Student: What surface does the binder cover on this response regulator transcription factor from an Anaerolineae bacterium?

The target sequence is MTNSPVIRVMIVDDHPQVRRGLGVFLELWDDFLFVGEADNGEKAVALVEELQPHVILMDLVMPVMDGVTATRIIRHNYPNVQIVVLTSTIDIEVIQEALDAGAKTYMLKNVTIDTMAKTIRSAASD

The starting nanobody is QVQLQESGGGTVQPGGSLKLSCSAAPESTINIDILGWFRQAPGQEREFVAGILVEDGIAYYADSVKGRFTISRDNAMNAVYLQMNSVKAEDTAVYYCAAITIDRRRNSKDKTIYWGQGTQVTVSS

The predicted pose of the binder on its target:
């Protein structure tokens, strides 16, 4: 690795296995750094300034504060932070609400690591 | 510090199946985060095939093998397996077992990959 920027990734999901597994696997790629996690939208909003993510992988259905609400708050307050929706199933209406709230795109939780890496890189390069 | 021994390679017909095995023998306090398989075809760079998170058993796959290959681990035998189904000519490669450690800090990380010797898989067309 020479002068390539490192993409700082935060993962927000109420399932511990999703957060830890994705975080560790993303670091297989030299251009990613897993900077932190949250188990709901309220904690995610609170941690953005400390963690300085470039990209947040944001689950939509979570307790306390859902991903659409968190996306709206983060995009309003931190417009340089990109959000990629991470979802178990395709619910077109909820996904569209997140996109309208400012999310860059979405992906399924079961995509391949290659697809996930490409999606994150694309979101960060905007 | 981590000894990896692959087995199970060989020749298989297109559409056939093959199972690769890898035993891992970490000697000390080495904390392995990922056990996995990479492959290298002649003239190409070594590429990721599949990996399994040691702590939780979560598996991830490359695009080229998802739906056809399955990685699994035997907790009792300290072994990792790659079940290769519906093989294609492009699956011909040397397959390497890998043990991956990631020591991360807030703004950086240090990654070490321990490799096996490799096992040849040939899909005869």
């Amino acid at each position: 690795m020479t002068n390539s920027p490192v993409i700082r990734v935060m993962i927000v999901d109420d399932h511990p296995q999703v957060r830890r597994g994705l975080g560790v696997f993303l670091e297989l790629w030299d251009d990613f750094l897993f900077v932190g996690e949250a188990d709901n939208g309220e904690k995610a909003v609170a941690l953005v300034e400390e963690l300085q993510p470039h990209v947040i992988l944001m689950d939509l259905v979570m307790p306390v504060m859902d991903g659409v609400t968190a996306t709206r708050i983060i995009r309003h307050n931190y417009p340089n932070v990109q959000i990629v929706v991470l979802t178990s199933t395709i619910d077109i209406e909820v996904i569209q609400e997140a996109l309208d709230a400012g999310a860059k795109t979405y992906m399924l939780k079961n995509v391949t690591i290659d697809t996930m890496a490409k999606t994150i890189r694309s979101a960060a390069s905007d | 510090q981590v000894q990896l021994q692959e087995s199970g390679g060989g020749t298989v017909q297109p559409g056939g199946s093959l199972k690769l095995s890898c035993s891992a023998a970490p000697e000390s306090t080495i904390n392995i985060d990922i056990l996995g398989w990479f492959r290298q075809a002649p003239g190409q760079e070594r590429e990721f095939v599949a990996g399994i998170l040691v702590e939780d058993g979560i598996a991830y796959y490359a695009d080229s093998v998802k739906g056809r290959f399955t990685i699994s681990r035997d907790n009792a035998m300290n072994a990792v397996y790659l079940q290769m189904n519906s093989v294609k000519a492009e699956d011909t490669a040397v397959y390497y077992c890998a043990a991956i450690t990631i020591d991360r800090r807030r703004n950086s990380k240090d990654k070490t990959i321990y490799w096996g010797q490799g096992t040849q898989v040939t899909v005869s067309s």

Tutor: It covers a largely helical patch, with the target's Val24, Phe25, Leu28 and Ile113 forming a hydrophobic center and Arg20, Glu27 and Asp30 on a charged rim. Numbering is sequential along each chain, without an antibody scheme. All structures and binding outcomes here are computer predictions, not measurements.

Student: The first step is Tyr60 to Ile, in the binder's CDR2. The tyrosine rests against the target's Leu22, Phe25 and Ile113. Is the predicted affinity better?

Tutor: No, it is predicted to be far poorer, and no reliable bound arrangement emerges. A short, branched side chain probably cannot fill the ring's place.

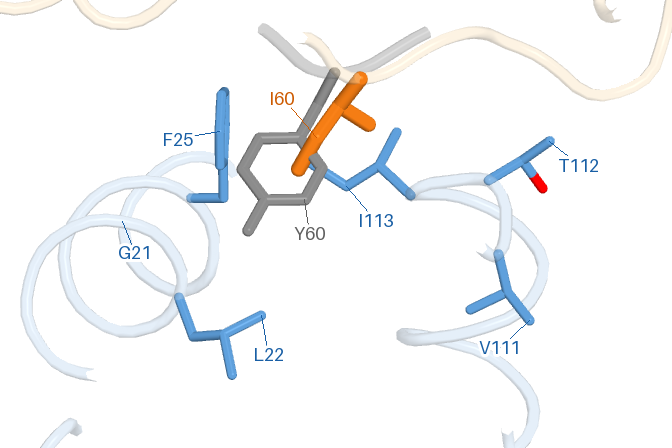
Binder Tyr60 to Ile near target Leu22, Phe25 and Ile113, with the old side chain gray, the new one orange and target residues blue. In every panel, a dashed line is a polar contact in that particular model; the text counts only contacts that most of the models share.

Student: The binder's Asp33, in CDR1, just grazes the target's Val24. Should Asp33 to Glu go into affinity maturation?

Tutor: No, it seems to undermine predicted binding. Glutamate forms a salt bridge with the target's Arg20, and binder Lys111 gains a hydrogen bond to the backbone of target Glu27. But binder Lys109 loses its bonds to the Glu27 and Trp29 backbones, which may outweigh those gains.

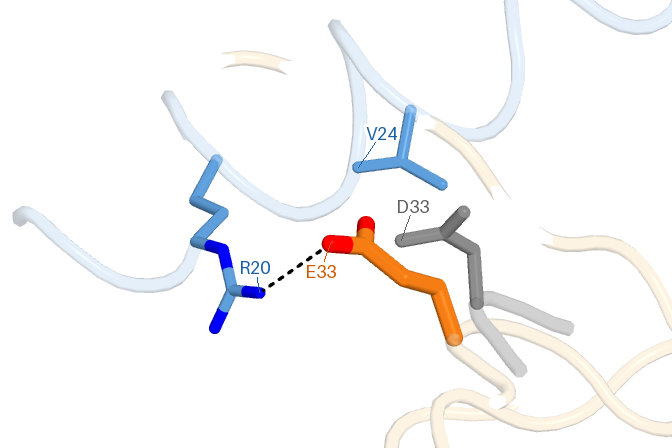
Binder Asp33 to Glu, with target Arg20 and Val24.

Student: In CDR3, the binder's Ile102 lies against the target's Glu27. Is the Ile102 to Val variant predicted to bind more tightly?

Tutor: No, modelled binding is much weaker, and the placement becomes uncertain. Valine is just one carbon smaller, so the fit may depend on isoleucine's full reach.

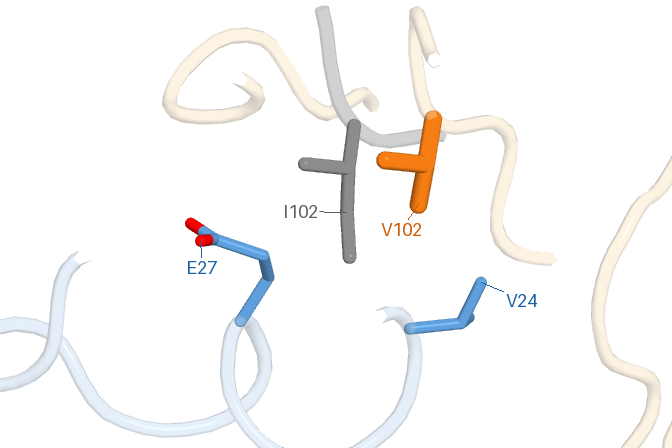
Binder Ile102 to Val, with target Val24 and Glu27.

Student: The binder's Gly51, in CDR2, only brushes the target's Phe25. Does Gly51 to Ser weaken the computed interaction?

Tutor: Yes, greatly, and the model finds no convincing complex. There may be no room for a side chain so close to that ring.

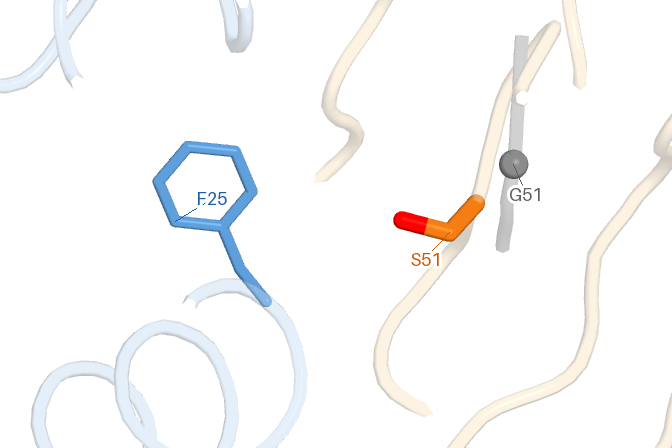
Binder Gly51 to Ser, with target Phe25.

Student: The binder's Ile34, in CDR1, nestles against the target's Val24, Phe25 and Leu28. Would Ile34 to Leu compromise the predicted hold?

Tutor: Yes, probably severely, with no dependable docking left. Leucine has the same size but branches farther out, which suggests that shape matters here.

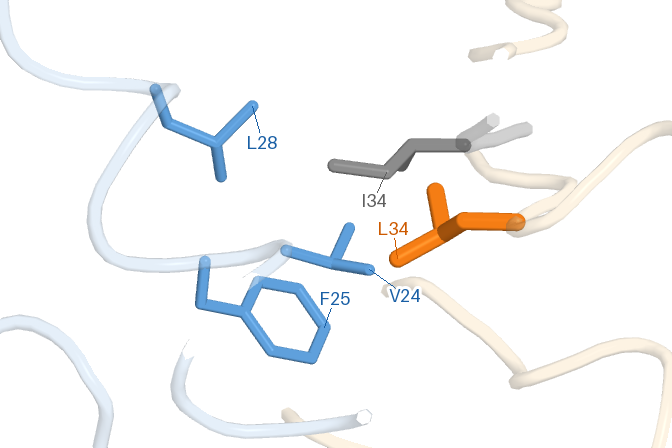
Binder Ile34 to Leu, with target Val24, Phe25 and Leu28.

Student: Back to the binder's Tyr60, against target Leu22, Phe25 and Ile113. Does Tyr60 to Phe improve on the current lead's predicted affinity?

Tutor: No, predicted affinity is far poorer, and the binding mode is unresolved. Only the hydroxyl is missing, so the ring alone appears insufficient.

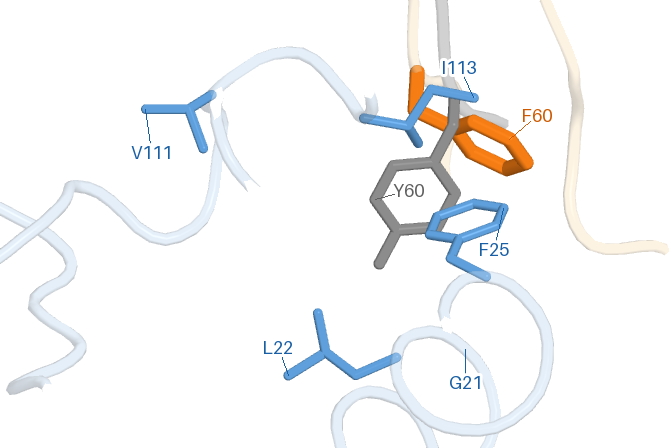
Binder Tyr60 to Phe, with target Leu22, Phe25 and Ile113.

Student: Does Ile102 to Asn, at the binder position lying against target Glu27, belong in affinity maturation?

Tutor: No, it is expected to undermine binding badly, and no trustworthy complex results. Like valine, asparagine offers less hydrocarbon surface, which may be what this spot needs even beside an acid.

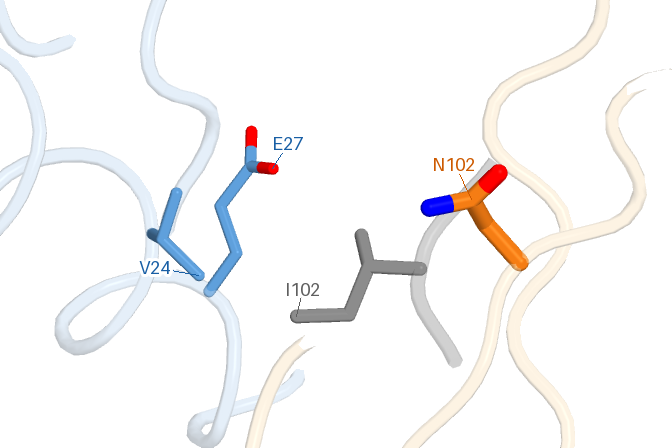
Binder Ile102 to Asn, laid onto the earlier design's pose, with target Val24 and Glu27.

Student: What about Ile34 to Met, where the binder meets target Val24, Phe25 and Leu28? Is modelled binding tighter?

Tutor: No, it is predicted to be much weaker, without a well-defined position on the target. Methionine and leucine both lack isoleucine's branch near the backbone, which may be what fits this cluster.

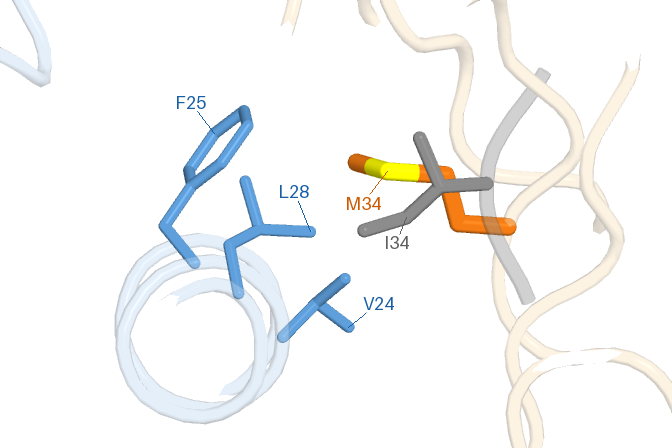
Binder Ile34 to Met, with target Val24, Phe25 and Leu28.

Student: The binder's Lys109, in CDR3, hydrogen bonds to the backbones of target Glu27, Trp29 and Phe32, and leans on Glu27 and Asp30. Does Lys109 to Leu weaken the predicted interaction?

Tutor: Yes, it does, and the modelled placement is doubtful. Lysine's charged tip can donate hydrogen bonds to several carbonyl oxygens at once, and losing that is the likely cost.

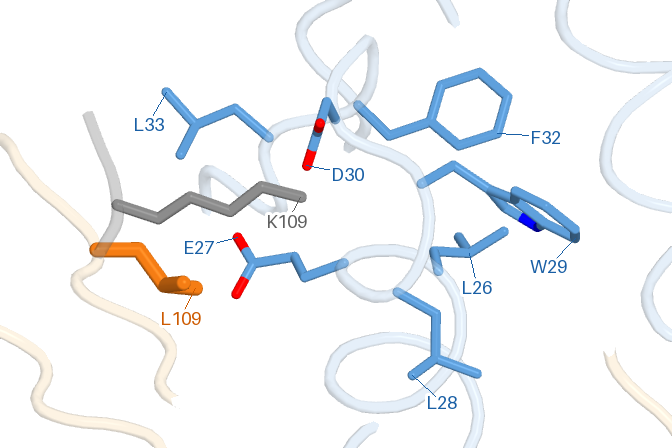
Binder Lys109 to Leu, laid onto the earlier design's pose, with target Glu27, Trp29, Asp30 and Phe32.

Student: Would Asp33 to Leu, at the binder position skimming target Val24, compromise the expected hold?

Tutor: Yes, the predicted hold is far looser, with no credible docking. Since glutamate also loses ground, aspartate may help shape the binder itself, but its faint contact doesn't explain the result.

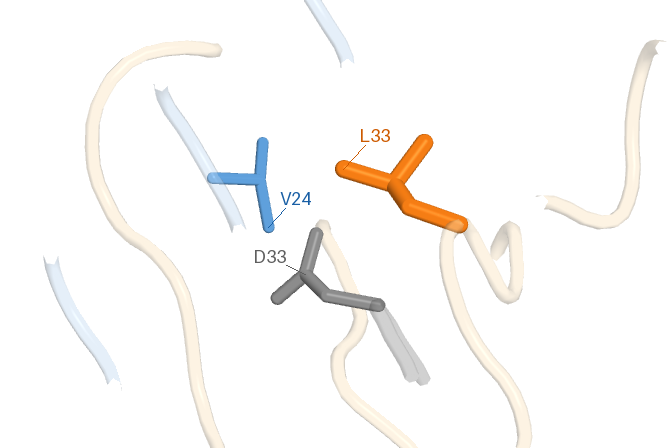
Binder Asp33 to Leu, with target Val24.

Student: The binder's Asp103, in CDR3, makes no lasting contact with the target. Does Asp103 to Thr give better predicted affinity?

Tutor: Yes, far better in the model, and this becomes the current lead. Threonine makes no lasting contact either, though binder Phe48 now reaches target Trp29. Removing a negative charge near an acidic rim, or settling the loop, might help, but the contacts leave the cause open.

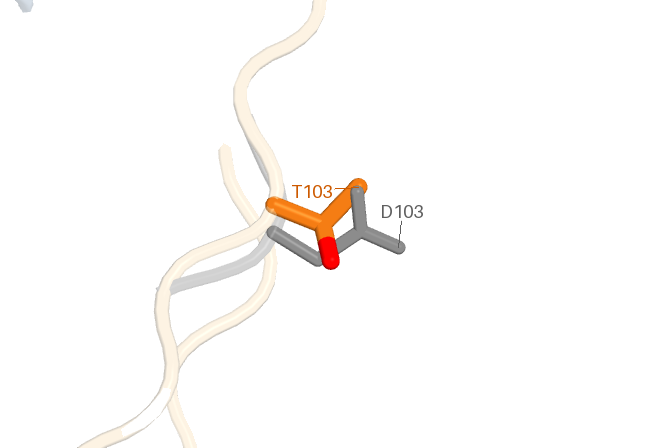
Binder Asp103 to Thr, with no target residue close enough to be drawn.

Student: In this lead, the binder's CDR2 residue Asp56 lightly touches target Gln17 and Gly21. Should Asp56 to Tyr go into affinity maturation?

Tutor: Yes, it seems to boost predicted binding, and it joins Thr103 in the current lead. Tyrosine lies against the target's Pro16, Gln17 and Arg20, while binder Ile102 picks up target Val24. The broad ring probably covers helix surface that aspartate leaves exposed.

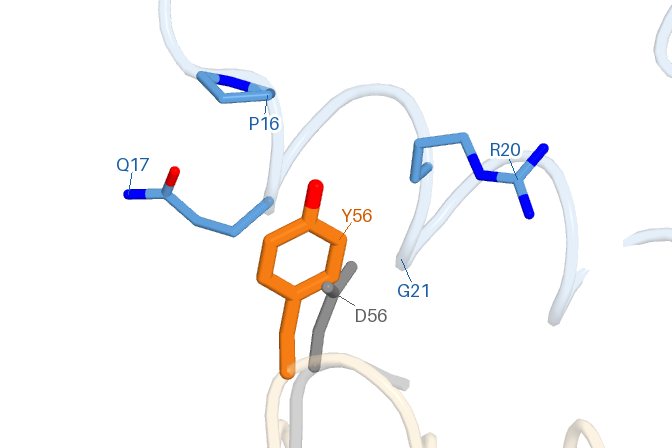
Binder Asp56 to Tyr, with target Pro16, Gln17, Arg20 and Gly21.

Student: The binder's Lys109 still bonds to the backbones of target Glu27, Trp29 and Phe32, and rests on Glu27 and Leu33. Is the Lys109 to Glu variant predicted to bind more tightly?

Tutor: No, computed binding is much weaker. Glutamate holds no stable contact. Binder Lys111 gains a bond to the target's Glu27 backbone, but binder Tyr56, Ile102 and Arg104 each lose a contact. An acid cannot donate to those carbonyls and is probably repelled by the acidic rim.

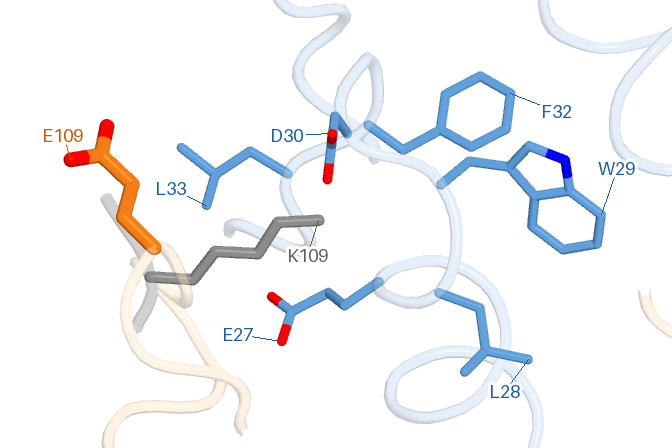
Binder Lys109 to Glu, with target Glu27, Trp29, Asp30 and Phe32.

Student: The binder's Arg106, in CDR3, makes glancing contact with target Leu33. Does Arg106 to Gly weaken the modelled interaction?

Tutor: No, it is predicted to be essentially unaffected, and the current lead keeps arginine. Glycine also skims Leu33, and binder Ile102 loses target Val24. The arginine side chain apparently contributes little in this design.

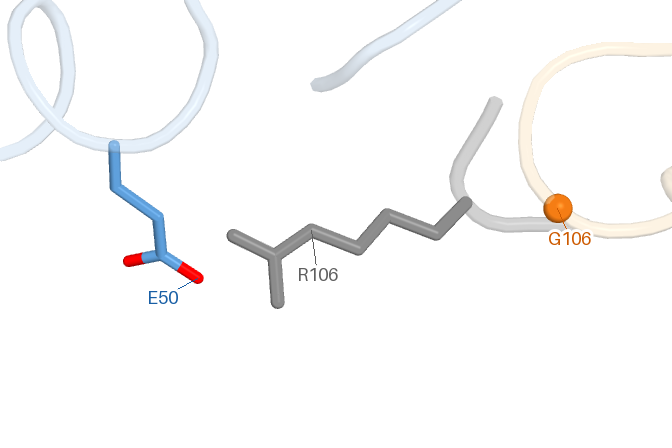
Binder Arg106 to Gly, with target Glu50.

Student: The binder's Tyr60 now touches target Gly21, Leu22, Phe25 and Ile113, and hydrogen bonds to the Leu22 backbone. Would Tyr60 to Leu compromise the predicted hold?

Tutor: Yes, probably by a lot. Leucine keeps only Phe25 and Ile113, and binder Phe48 loses target Phe25 and Trp29. Isoleucine, phenylalanine and leucine all lack the hydroxyl, so this site seems to want a ring that also reaches a backbone partner.

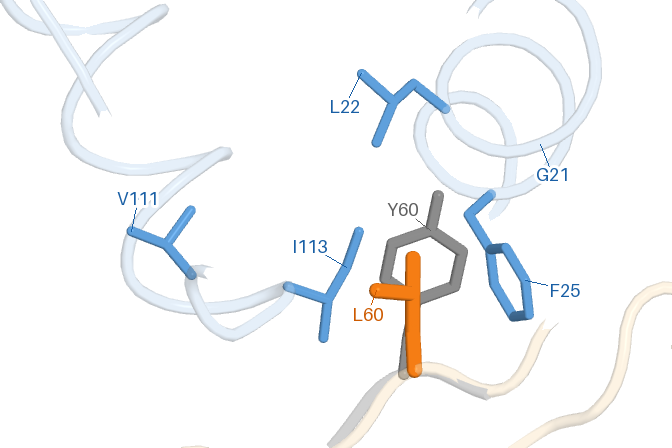
Binder Tyr60 to Leu, with target Gly21, Leu22, Phe25 and Ile113.

Student: The binder's Arg104, in CDR3, rests on target Glu27 and Phe34 and hydrogen bonds to the Phe34 backbone. Does Arg104 to Asn give better predicted affinity?

Tutor: Yes, predicted affinity improves, and the mutation enters the current lead. Asparagine keeps the backbone bond and the packing on Glu27, and adds a hydrogen bond to Glu27. Binder Tyr56 trades target Pro16 for Gly21, Tyr60 trades Gly21 for Met116, and Arg106 gains Val35, while binder Glu55 loses its salt bridge to target Arg20. The compact amide may let the loop seat better, though so many shifts blur the cause.

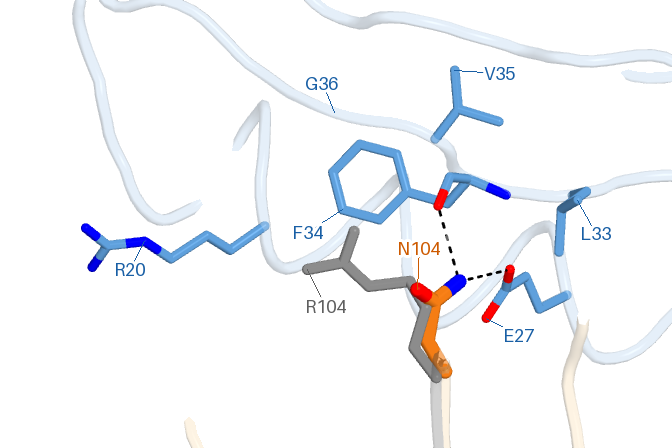
Binder Arg104 to Asn, with target Glu27 and Phe34.

Student: The binder's Lys109 keeps its bonds to the backbones of target Glu27, Trp29 and Phe32, and touches Glu27, Asp30 and Leu33. Should Lys109 to Phe go into affinity maturation?

Tutor: No, it is predicted to undermine binding severely. The ring lands on target Arg20 and Phe34 instead. Binder Asp33, Ile34 and Lys111 gain contacts, but Leu53 loses target Val24 and Phe25, and Phe48 loses target Trp29. Without lysine's anchoring tip, the binder appears to shift.

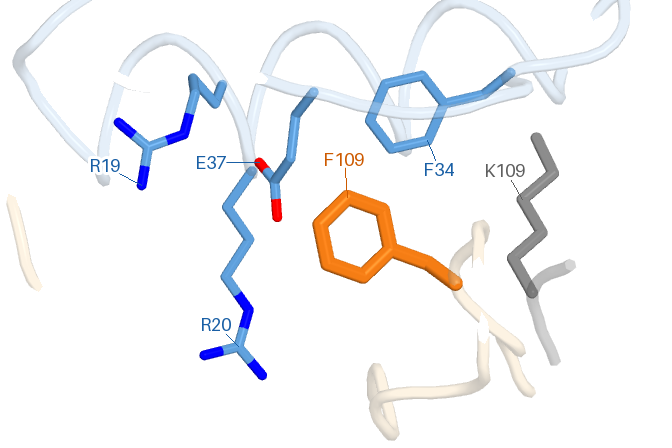
Binder Lys109 to Phe, with the old binder laid onto the new pose, near target Arg20 and Phe34.

Student: Which design is best overall?

Tutor: The one combining Asp56 to Tyr, Asp103 to Thr and Arg104 to Asn. It is predicted to bind far better than the start, with a confidently modelled interface.

Its sequence is QVQLQESGGGTVQPGGSLKLSCSAAPESTINIDILGWFRQAPGQEREFVAGILVEYGIAYYADSVKGRFTISRDNAMNAVYLQMNSVKAEDTAVYYCAAITITNRRNSKDKTIYWGQGTQVTVSS

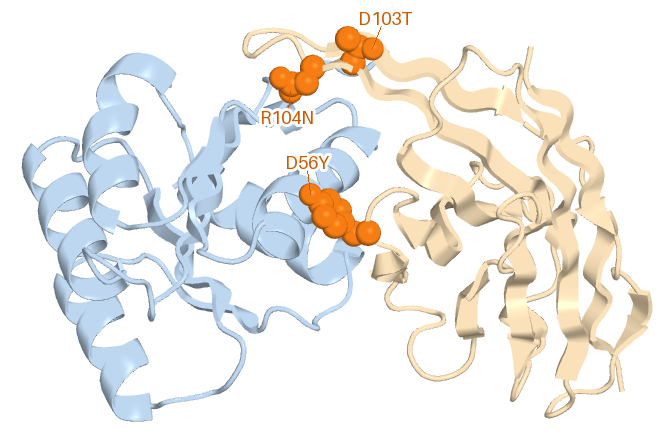
The final complex, target pale blue and binder pale orange, with side chains that differ from the start as orange spheres.

Student: So what does this target want from a binder?

Tutor: The predictions favor a closely fitted hydrophobic center: binder Tyr60 with its hydroxyl, Ile34 and Gly51 around target Phe25, and Ile102 beside target Val24 and Glu27. Binder Phe48, Leu53, Tyr61, Asp63 and Lys111 also make contacts, though no step tests them.

At the rim, they favor binder Lys109 donating to backbone carbonyls, a broad ring like Tyr56 on the helix, a compact amide at 104 and threonine over aspartate at 103. Binder position 106 seems tolerant.

They argue against even conservative swaps in the center, a longer or hydrophobic replacement for binder Asp33, and an acidic or hydrophobic residue in place of Lys109.